# Editing an antibody Fv against a lambda recombination protein

An arginine stands out at this site on the lambda recombination protein, which comes from a viral metagenome. It lies on a helix between a hydrophobic patch and a run of charged residues, offering both a positive tip to pair with and a long stem to pack against.

The target sequence, possibly a single domain: MASYPLLKDIDIINNKFMYDIDTIEWNIQNACLSLRVLLRNQRLTPYICAKYVVFGGRNGQYADCCEDSWISVGEVLNYQSHITMEDMIEARKIVKEEYEREEKERKKMVEEEAWV

The starting Fv: VH: QVQLQQSDAELVKPGASVKISCKASGYTFADFDMHWAKQKPEQGLEWIGYIDPFIGDTKYNEKFKGKATLTADKSSSTAYMQLNSLTSEDSAVYFCKREGSPHWGQGTTLTVSS VL: DIQMTQSPASLSVSVGETVTITCRASENVGKYAAWYQQKQGKSPQLLVYAKSNLADGVPSRFSGSGSGTQYSLKINSLQSEDFGSYYCQHYLEEVRTFGGGTRLEIK

Folding the sequences together gives this model.
Amino acid sequence: MASYPLLKDIDIINNKFMYDIDTIEWNIQNACLSLRVLLRNQRLTPYICAKYVVFGGRNGQYADCCEDSWISVGEVLNYQSHITMEDMIEARKIVKEEYEREEKERKKMVEEEAWV
Amino acid sequence: QVQLQQSDAELVKPGASVKISCKASGYTFADFDMHWAKQKPEQGLEWIGYIDPFIGDTKYNEKFKGKATLTADKSSSTAYMQLNSLTSEDSAVYFCKREGSPHWGQGTTLTVSS
Amino acid sequence: DIQMTQSPASLSVSVGETVTITCRASENVGKYAAWYQQKQGKSPQLLVYAKSNLADGVPSRFSGSGSGTQYSLKINSLQSEDFGSYYCQHYLEEVRTFGGGTRLEIK
């Protein structure tokens, strides 16, 4: 429902504006942003870092169009001083639980629709 | 560069237990899930499960619950798989594989023989 | 769990032929399908990930595709080094499964 600006890396680097986390997440899903540019220039949440930045994304296998290497938890803690190791542990648990719920719901939908 | 070095081949008797290791290097061990697979001679691959070394969680293929136990030691960057109550059906090559990497360990051959 | 039903179980073909191996997933796994090649006595080698992306160093004669719950690996102009076993895998959910495998043998 909300309309989000489509961002490029240069908008993040040159514009010292801090975007809200909803705008950042929408652009991670819908634009081709460098995760390292975001990590170095925006204020992120532990959840966003655990879901998109660390742990290879959703399985990490060449998943990010701008991905040139895996970003570690150590890099997150280095650039996001408000985030702690404990925050990342909890965020990882939350992301894993979300994944499991989404899998169960998707499986239920497929069985009910009898896809052909 | 990501490297996974597995422990040496094992020859064990039925009913015993064995612990296979997979030592990781070239990356931050705790940041990636470690998966394990089984392959019987001239047969296909079976996924056993994974361990998340960051939070300690595990997930298992139902066939391997009670047979396999996955652990990880962050201080040594080593993942372990213990196999219990061994039978000849457990004779296989076992591989570790990191999430998000094309690289597999070299395999550990387990032979269960009386 | 999501099952991957792979066919054929084996193929006997000549160098230069085109081969298609298929996997049918019991549920739509989206782009989260991979293909591996395995030579006898060796670890599996990634060929294709995310349904259609070639892994680094994989020759362009390999291609992956998928529609609905059906996924395919195609090998054009088969070379002698392509003989071996092939496996599909889904990695959509935390529980992963492999296809039963296809042994590709020289005729």
């Amino acid at each position: 429902m909300a309309s989000y600006p489509l961002l490029k890396d240069i908008d993040i680097i040159n514009n010292k504006f801090m975007y809200d986390i909803d705008t950042i997440e929408w652009n991670i899903q819908n634009a081709c942003l460098s995760l390292r540019v975001l990590l170095r220039n925006q204020r992120l949440t532990p959840y966003i870092c655990a879901k998109y930045v660390v742990f290879g994304g959703r399985n990490g296998q060449y998943a990010d169009c701008c991905e040139d290497s895996w970003i570690s938890v150590g890099e997150v803690l280095n650039y996001q001083s408000h985030i702690t190791m404990e925050d990342m542990i909890e965020a990882r648990k939350i992301v894993k639980e979300e994944y499991e719920r989404e899998e169960k719901e998707r499986k239920k939908m497929v069985e009910e629709e009898a896809w052909v | 560069q990501v490297q996974l070095q597995q422990s040496d081949a094992e020859l064990v008797k039925p009913g015993a237990s064995v612990k296979i290791s997979c030592k990781a290097s070239g990356y931050t061990f705790a940041d990636f899930d470690m998966h394990w697979a089984k392959q019987k001679p001239e047969q296909g691959l079976e996924w056993i499960g994974y361990i998340d070394p960051f939070i300690g969680d595990t997930k298992y293929n139902e066939k391997f619950k009670g047979k396999a136990t996955l652990t990880a030691d962050k201080s040594s960057s080593t993942a372990y798989m213990q196999l219990n109550s061994l039978t000849s059906e457990d004779s296989a090559v076992y591989f570790c594989k990191r999430e998000g990497s094309p690289h597999w360990g070299q395999g550990t051959t387990l032979t269960v023989s009386s | 769990d999501i099952q991957m039903t792979q066919s054929p179980a084996s193929l006997s073909v000549s160098v230069g032929e085109t081969v298609t191996i298929t996997c049918r997933a019991s549920e739509n796994v989206g782009k989260y399908a991979a293909w591996y090649q395995q030579k006898q006595g060796k670890s599996p080698q990634l060929l294709v990930y995310a349904k259609s992306n070639l892994a680094d160093g994989v020759p362009s004669r390999f291609s992956g595709s998928g529609s609905g719950t059906q996924y395919s690996l195609k090998i054009n102009s088969l070379q002698s080094e392509d003989f071996g076993s092939y496996y599909c895998q889904h990695y959509l959910e935390e529980v992963r499964t492999f296809g039963g495998g296809t042994r590709l043998e020289i005729k």

All structures here are modelled, and every verdict on binding reflects a computed assessment of the interface, with nothing measured. Numbering runs sequentially along each chain. Binder residues carry a VH or VL label, and unlabelled residues are the target's.

That arginine is Arg92. At the start, VH Asp33 and VH Asp52 pair with it and Lys96, while VH Phe54 covers the neighbouring patch. VL reaches farther along the helix, toward Glu103, Arg106 and Lys107.

## Step 1: VH D33E, VL Y91L

This pair is predicted to bind better than the start. In CDR-H1, the longer VH Glu33 keeps the salt bridge to Lys96 but loses the one to Arg92. In CDR-L3, VL Leu91 gives up the tyrosine's packing on Gln61 and only grazes Ala63 and Asp64. The contacts don't explain the gain, but both edits carry forward.

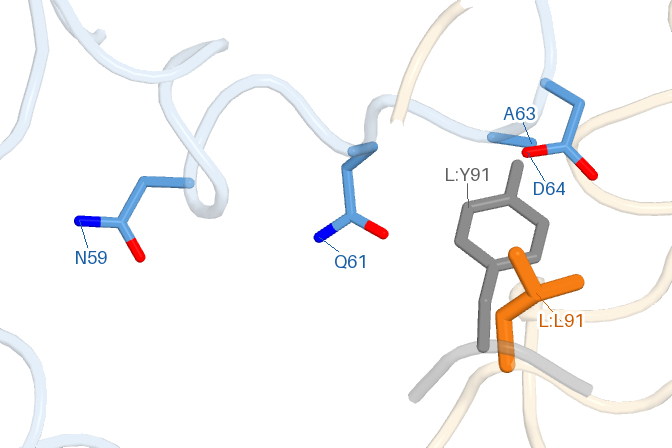
VL Y91L near Asn59, Gln61, Ala63 and Asp64, with the old side chain gray, the new one orange and target residues blue. Each close-up shows one of several predicted models, with close polar atoms joined by dashes; the text counts only contacts that most of the models share.

## Step 2: VH F54L, VL L91Q

The predicted effect is about neutral, so neither edit is kept. VH Phe54, in CDR-H2, touches Phe55, Val73, Met85, Met88, Ile89 and Arg92, whereas the smaller leucine reaches only Ile89 and Arg92. VL Gln91 adds hydrogen bonds to Asn59 and Asp64. A polar gain may be offsetting lost hydrophobic packing.

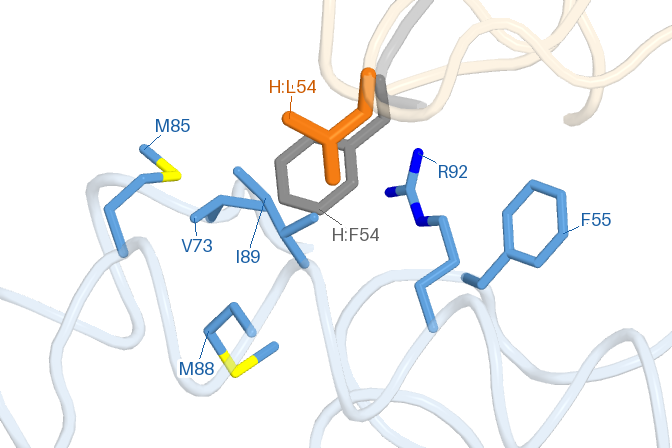
VH F54L beside Phe55, Val73, Met85, Met88, Ile89 and Arg92.

## Step 3: VH D31S, VH D52P, VH S101A, VL E94D

This variant ranks far worse than the best design so far and is dropped. It has no reliable pose, leaving only the old contacts to reason from. VH Asp31 hydrogen-bonds to the Val73 backbone, and VH Asp52 bridges Arg92 and Lys96. Proline removes that charge and constrains the loop, making it a plausible but unproven culprit.

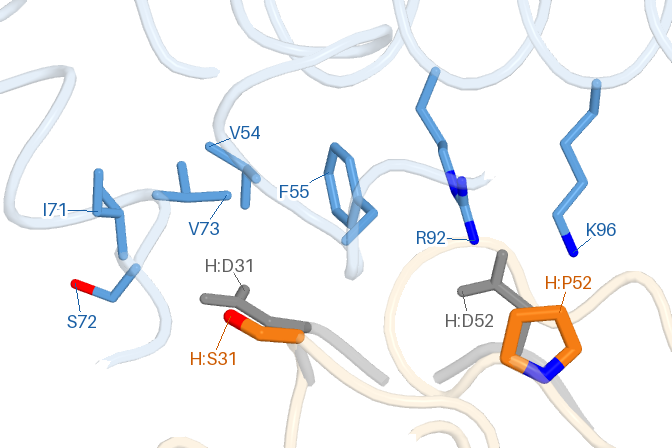
VH D31S and D52P laid onto the earlier pose, near Ser72, Val73, Arg92 and Lys96.

## Step 4: VH F54Y, VL Y49T, VL L91V, VL E93R

Predicted binding is far worse, and the set is discarded. The complex cannot be placed with confidence. Tyrosine could push a hydroxyl into the hydrophobic patch, and threonine removes the VL framework ring that rests on Cys65. VL Arg93 also puts a positive charge where glutamate pairs with Lys107. Any of these might contribute.

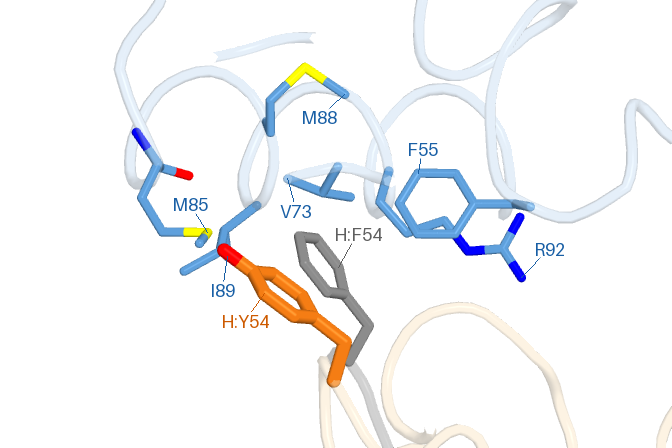
VH F54Y laid onto the earlier pose, among Phe55, Val73, Met85, Met88 and Ile89.

## Step 5: VH F32H, VH S101G, VL L91Y, VL E94T

Together these rank better, giving a new best design so far. VL Glu94 sits close to the like-charged Glu100; threonine removes that repulsion and hydrogen-bonds to Glu103 through both side chain and backbone. The restored VL Tyr91 packs on Tyr62 and Asp64. VH His32 keeps the contact with Trp70, and VH Gly101 in CDR-H3 skims the stretch from Ala63 to Glu67.

Elsewhere, VH Asp57 gains a salt bridge to Lys96. Charge relief is an appealing explanation, though no edit is tested alone.

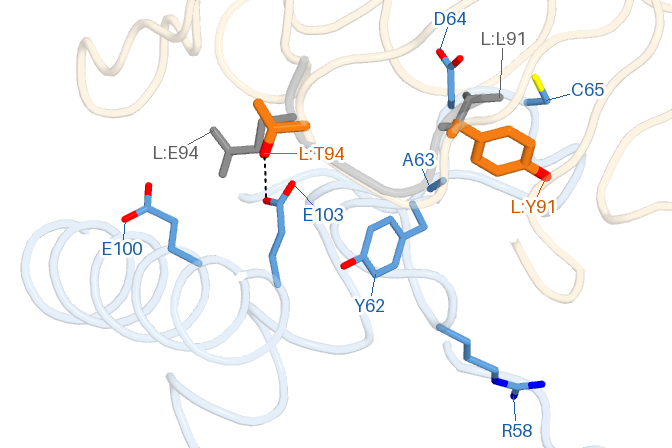
VL L91Y and E94T near Tyr62, Asp64, Glu100 and Glu103.

## Step 6: VH F54L, VH I55D, VH G101D, VL D56Y

The predicted effect is strongly negative, with no trustworthy pose, and nothing is kept. VH Ile55 normally lies against Ile89, Arg92 and Lys93, so aspartate takes away a nonpolar surface just as its neighbour shrinks. VH Asp101 could also be repelled by Asp64 and Glu67. VL Asp56 has no consistent contact to lose.

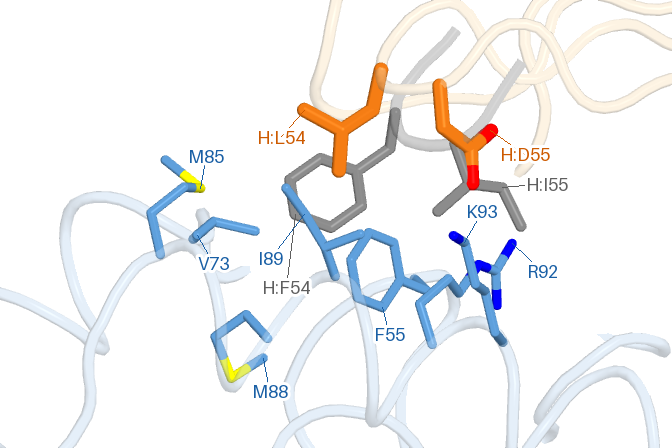
VH F54L and I55D laid onto the earlier pose, near Met85, Ile89, Arg92 and Lys93.

## Step 7: VH G100R, VL E93D

The ranking is essentially unchanged, and the step 5 design stays. Where glycine only brushes the target, VH Arg100 packs on Ala63 and Trp70. The pose shifts, and the VL Leu92 backbone gains a hydrogen bond to Arg58. VL Asp93 retains glutamate's salt bridges to Arg106 and Lys107. The added contacts bring no net predicted benefit.

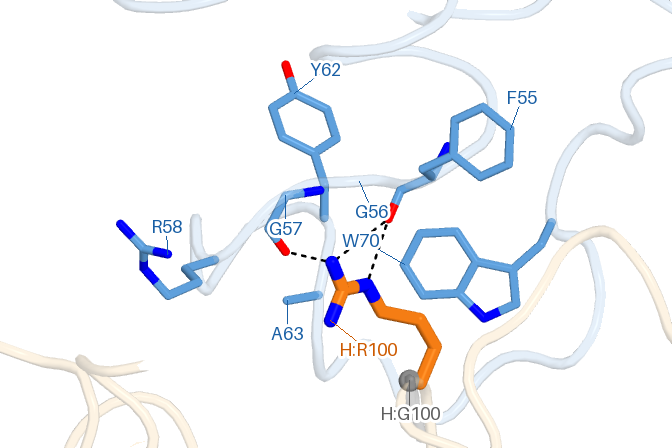
VH G100R near Arg58, Ala63 and Trp70.

## Step 8: VH D31I, VH H32F, VH F54I, VL E93W

This combination is predicted to bind far worse and is rejected. VH Ile31 loses the hydrogen bond to Val73, VH Phe32 has no steady contact, and VH Ile54 touches only Ile89. VL Trp93 spreads over Tyr99, Glu102, Glu103 and Arg106 but forfeits the salt bridges. Its broad nonpolar face apparently cannot make up for these losses.

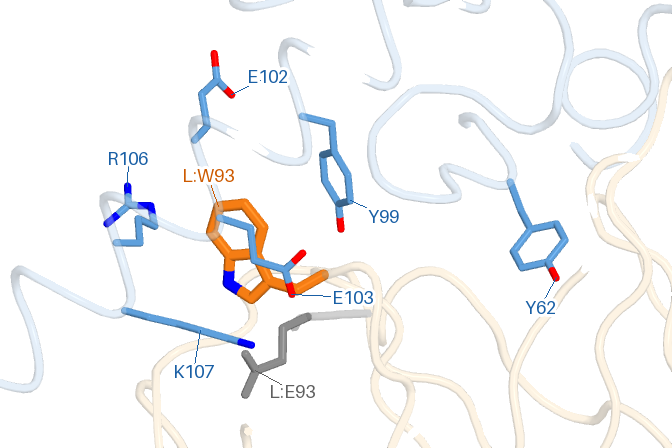
VL E93W near Tyr99, Glu102, Glu103, Arg106 and Lys107.

## Step 9: VH D31I, VH F54I

On their own, these two also rank far worse and are dropped. In a shifted pose, VH Ile31 moves onto Val73, Met88 and Ile89, without the aspartate's hydrogen bond to Val73, while VH Ile54 again reaches only Ile89. Packing on Trp70 and Cys65 is lost too. The pair is thus enough for a large predicted drop, although its two edits remain unseparated.

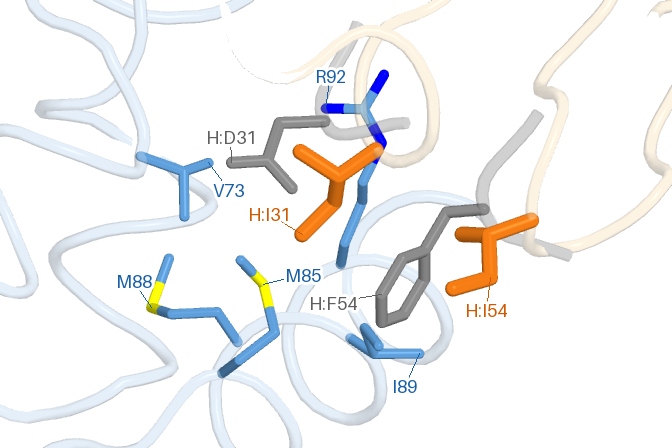
VH D31I and F54I near Val73, Met88, Ile89 and Arg92, with the old binder laid onto the new pose.

## Step 10: VH A30I, VL E93D

Here the predicted effect is positive, and both edits join the best design so far. VH Ile30 lightly touches Phe55, which alanine does not steadily reach. VL Asp93 keeps the bridges to Arg106 and Lys107 and remains near Glu103. Isoleucine may extend the hydrophobic cover, but such small contact changes leave the cause uncertain.

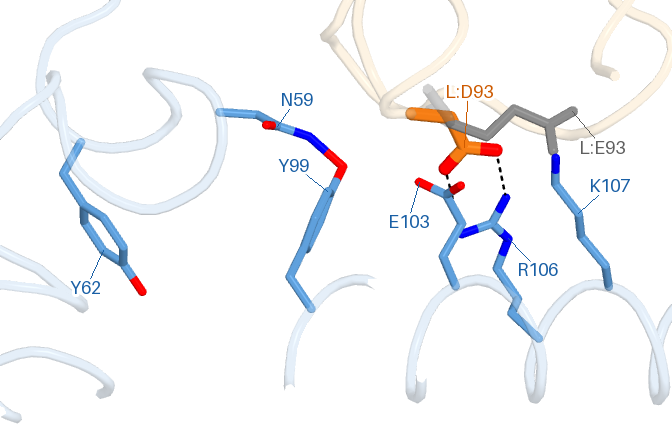
VL E93D near Glu103, Arg106 and Lys107.

## Step 11: VH D31L, VH D52N, VH R98P, VL Y91L

The design ranks far worse with these edits, so they go no further. No dependable pose emerges. The edits remove the VH Asp31 side chain beside Ser72 and Val73, the VH Asp52 charge facing Arg92 and Lys96, and the VH Arg98 bridge to Glu67. Losing those together is a likelier cause than VL Leu91, which appears in the step 1 improvement.

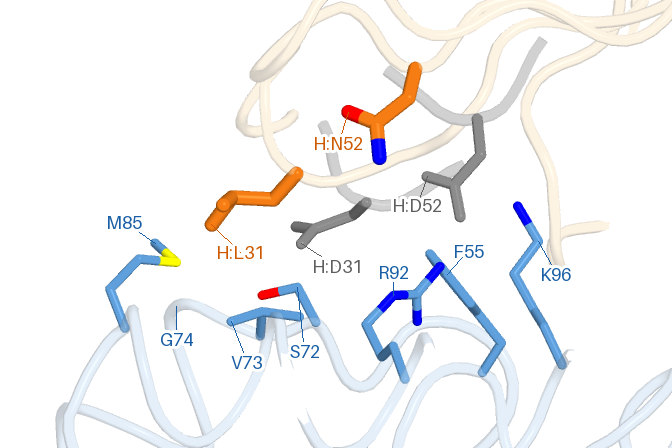
VH D31L and D52N near Ser72, Val73, Arg92 and Lys96.

## Step 12: VH I55F, VL D93N

Binding is predicted to be far worse, the pose is uncertain, and both edits are set aside. Phenylalanine may be too bulky for isoleucine's place against Ile89, Arg92 and Lys93. Asparagine resembles aspartate in shape but lacks the charge to pair with Arg106 and Lys107. Either could account for the drop.

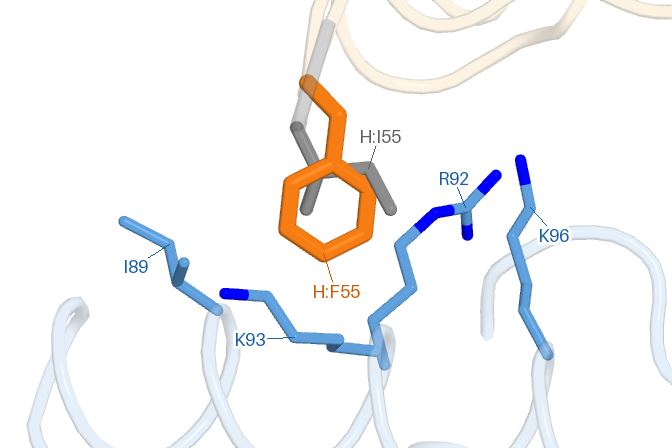
VH I55F beside Ile89, Arg92, Lys93 and Lys96.

## Step 13: VH F54L, VH D57E

This pair ranks worse and is not carried forward. VH Leu54 again leaves Phe55, Val73, Met85 and Met88 untouched, while VH Glu57 reproduces aspartate's contacts. VH Glu33 loses a bridge to Arg92 that it has regained since step 1, and VH Tyr50 loses its hydrogen bond to Lys96. The result fits a packing cost for leucine that VL Gln91 may mask in step 2.

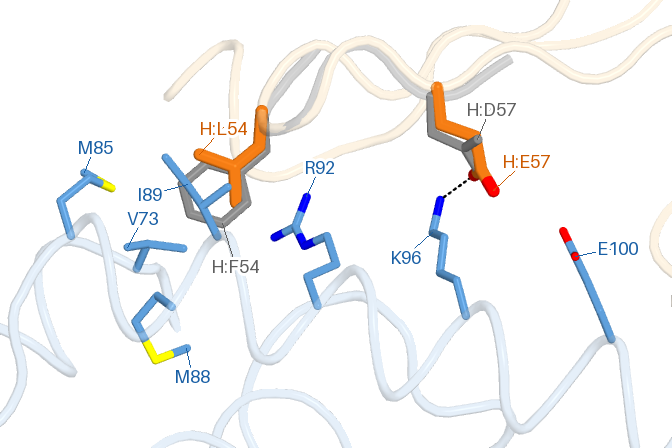
VH F54L and D57E near Met85, Ile89, Arg92, Lys96 and Glu100.

## Step 14: VH E33I, VL Y91R

The predicted effect is negative, leaving the step 10 design in place. VL Arg91 gains a salt bridge to Asp64, but VH Ile33 gives up those to Arg92 and Lys96. VH Lys59 switches from Glu100 to Glu103, and VL Asp93 lets go of Lys107. The new charge pair seems a poor trade for those along the helix.

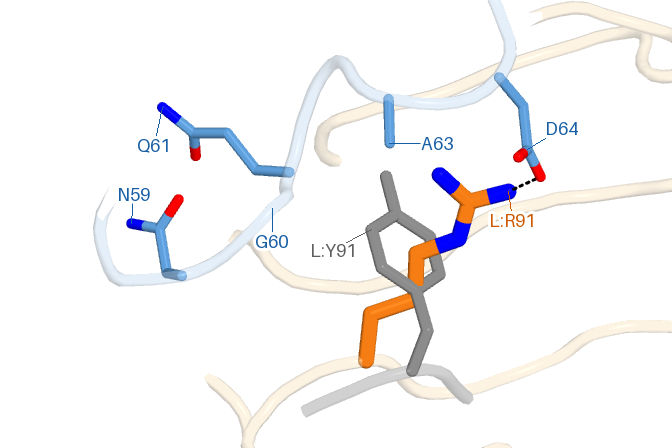
VL Y91R near Asn59, Gln61 and Asp64.

## Step 15: VH Y50W, VH G100K

This variant is predicted to bind far worse and is not retained. VH Trp50 still packs on Lys96 but loses tyrosine's hydrogen bond. VH Lys100 presses against Gly56, Gly60 and Trp70. The pose shifts, and salt bridges to Glu100 and Arg106 disappear. Added bulk may be displacing the Fv, though a large residue at VH 100 is tolerated in step 7.

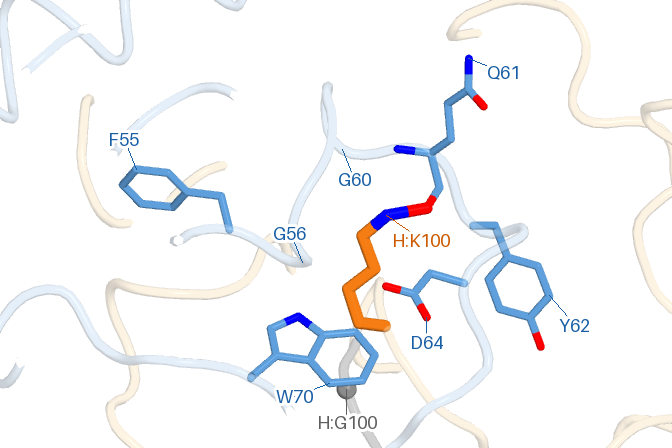
VH G100K near Gly56, Gly60 and Trp70.

## What the predictions favor

The overall best is the step 10 design, which ranks far better than the start and has a confidently modelled interface. It carries VH A30I, F32H, D33E and S101G, plus VL E93D and E94T.

Its sequence: VH: QVQLQQSDAELVKPGASVKISCKASGYTFIDHEMHWAKQKPEQGLEWIGYIDPFIGDTKYNEKFKGKATLTADKSSSTAYMQLNSLTSEDSAVYFCKREGGPHWGQGTTLTVSS VL: DIQMTQSPASLSVSVGETVTITCRASENVGKYAAWYQQKQGKSPQLLVYAKSNLADGVPSRFSGSGSGTQYSLKINSLQSEDFGSYYCQHYLDTVRTFGGGTRLEIK

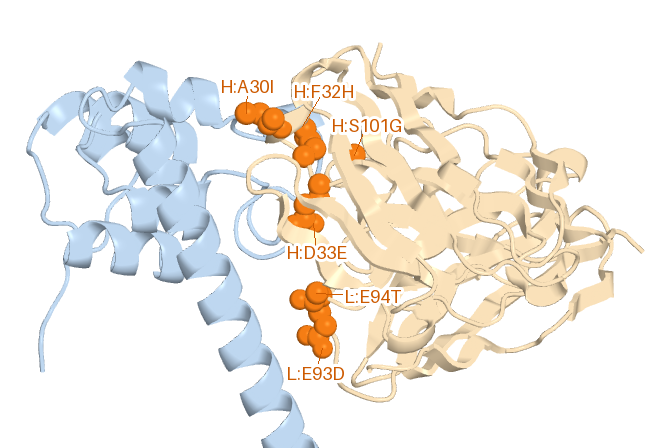
The final complex, with the target pale blue, the binder pale orange and side chains that differ from the start as orange spheres.

Because edits come in groups, these preferences are inferences. The predictions favor phenylalanine at VH 54 to span the patch from Phe55 and Val73 to Met85, Met88 and Ile89, with isoleucine beside it at VH 55. Arg92 and Lys96 suit acidic partners at VH 33 and 52, with VH Asp57 and the VH Tyr50 hydroxyl also engaging the lysine. VH Asp31 supplies a hydrogen bond to the Val73 backbone, and VH Arg98 pairs with Glu67.

On VL, the favored pattern is an acid at 93 for Arg106 and Lys107, followed by a neutral hydrogen bonder at 94 for Glu103. VL 91 appears more forgiving.

Avoid shrinking the VH 54 ring, stripping the acids that face the basic residues, or adding bulk simply for more contact. The modelled target rewards a close hydrophobic fit flanked by well-matched charges.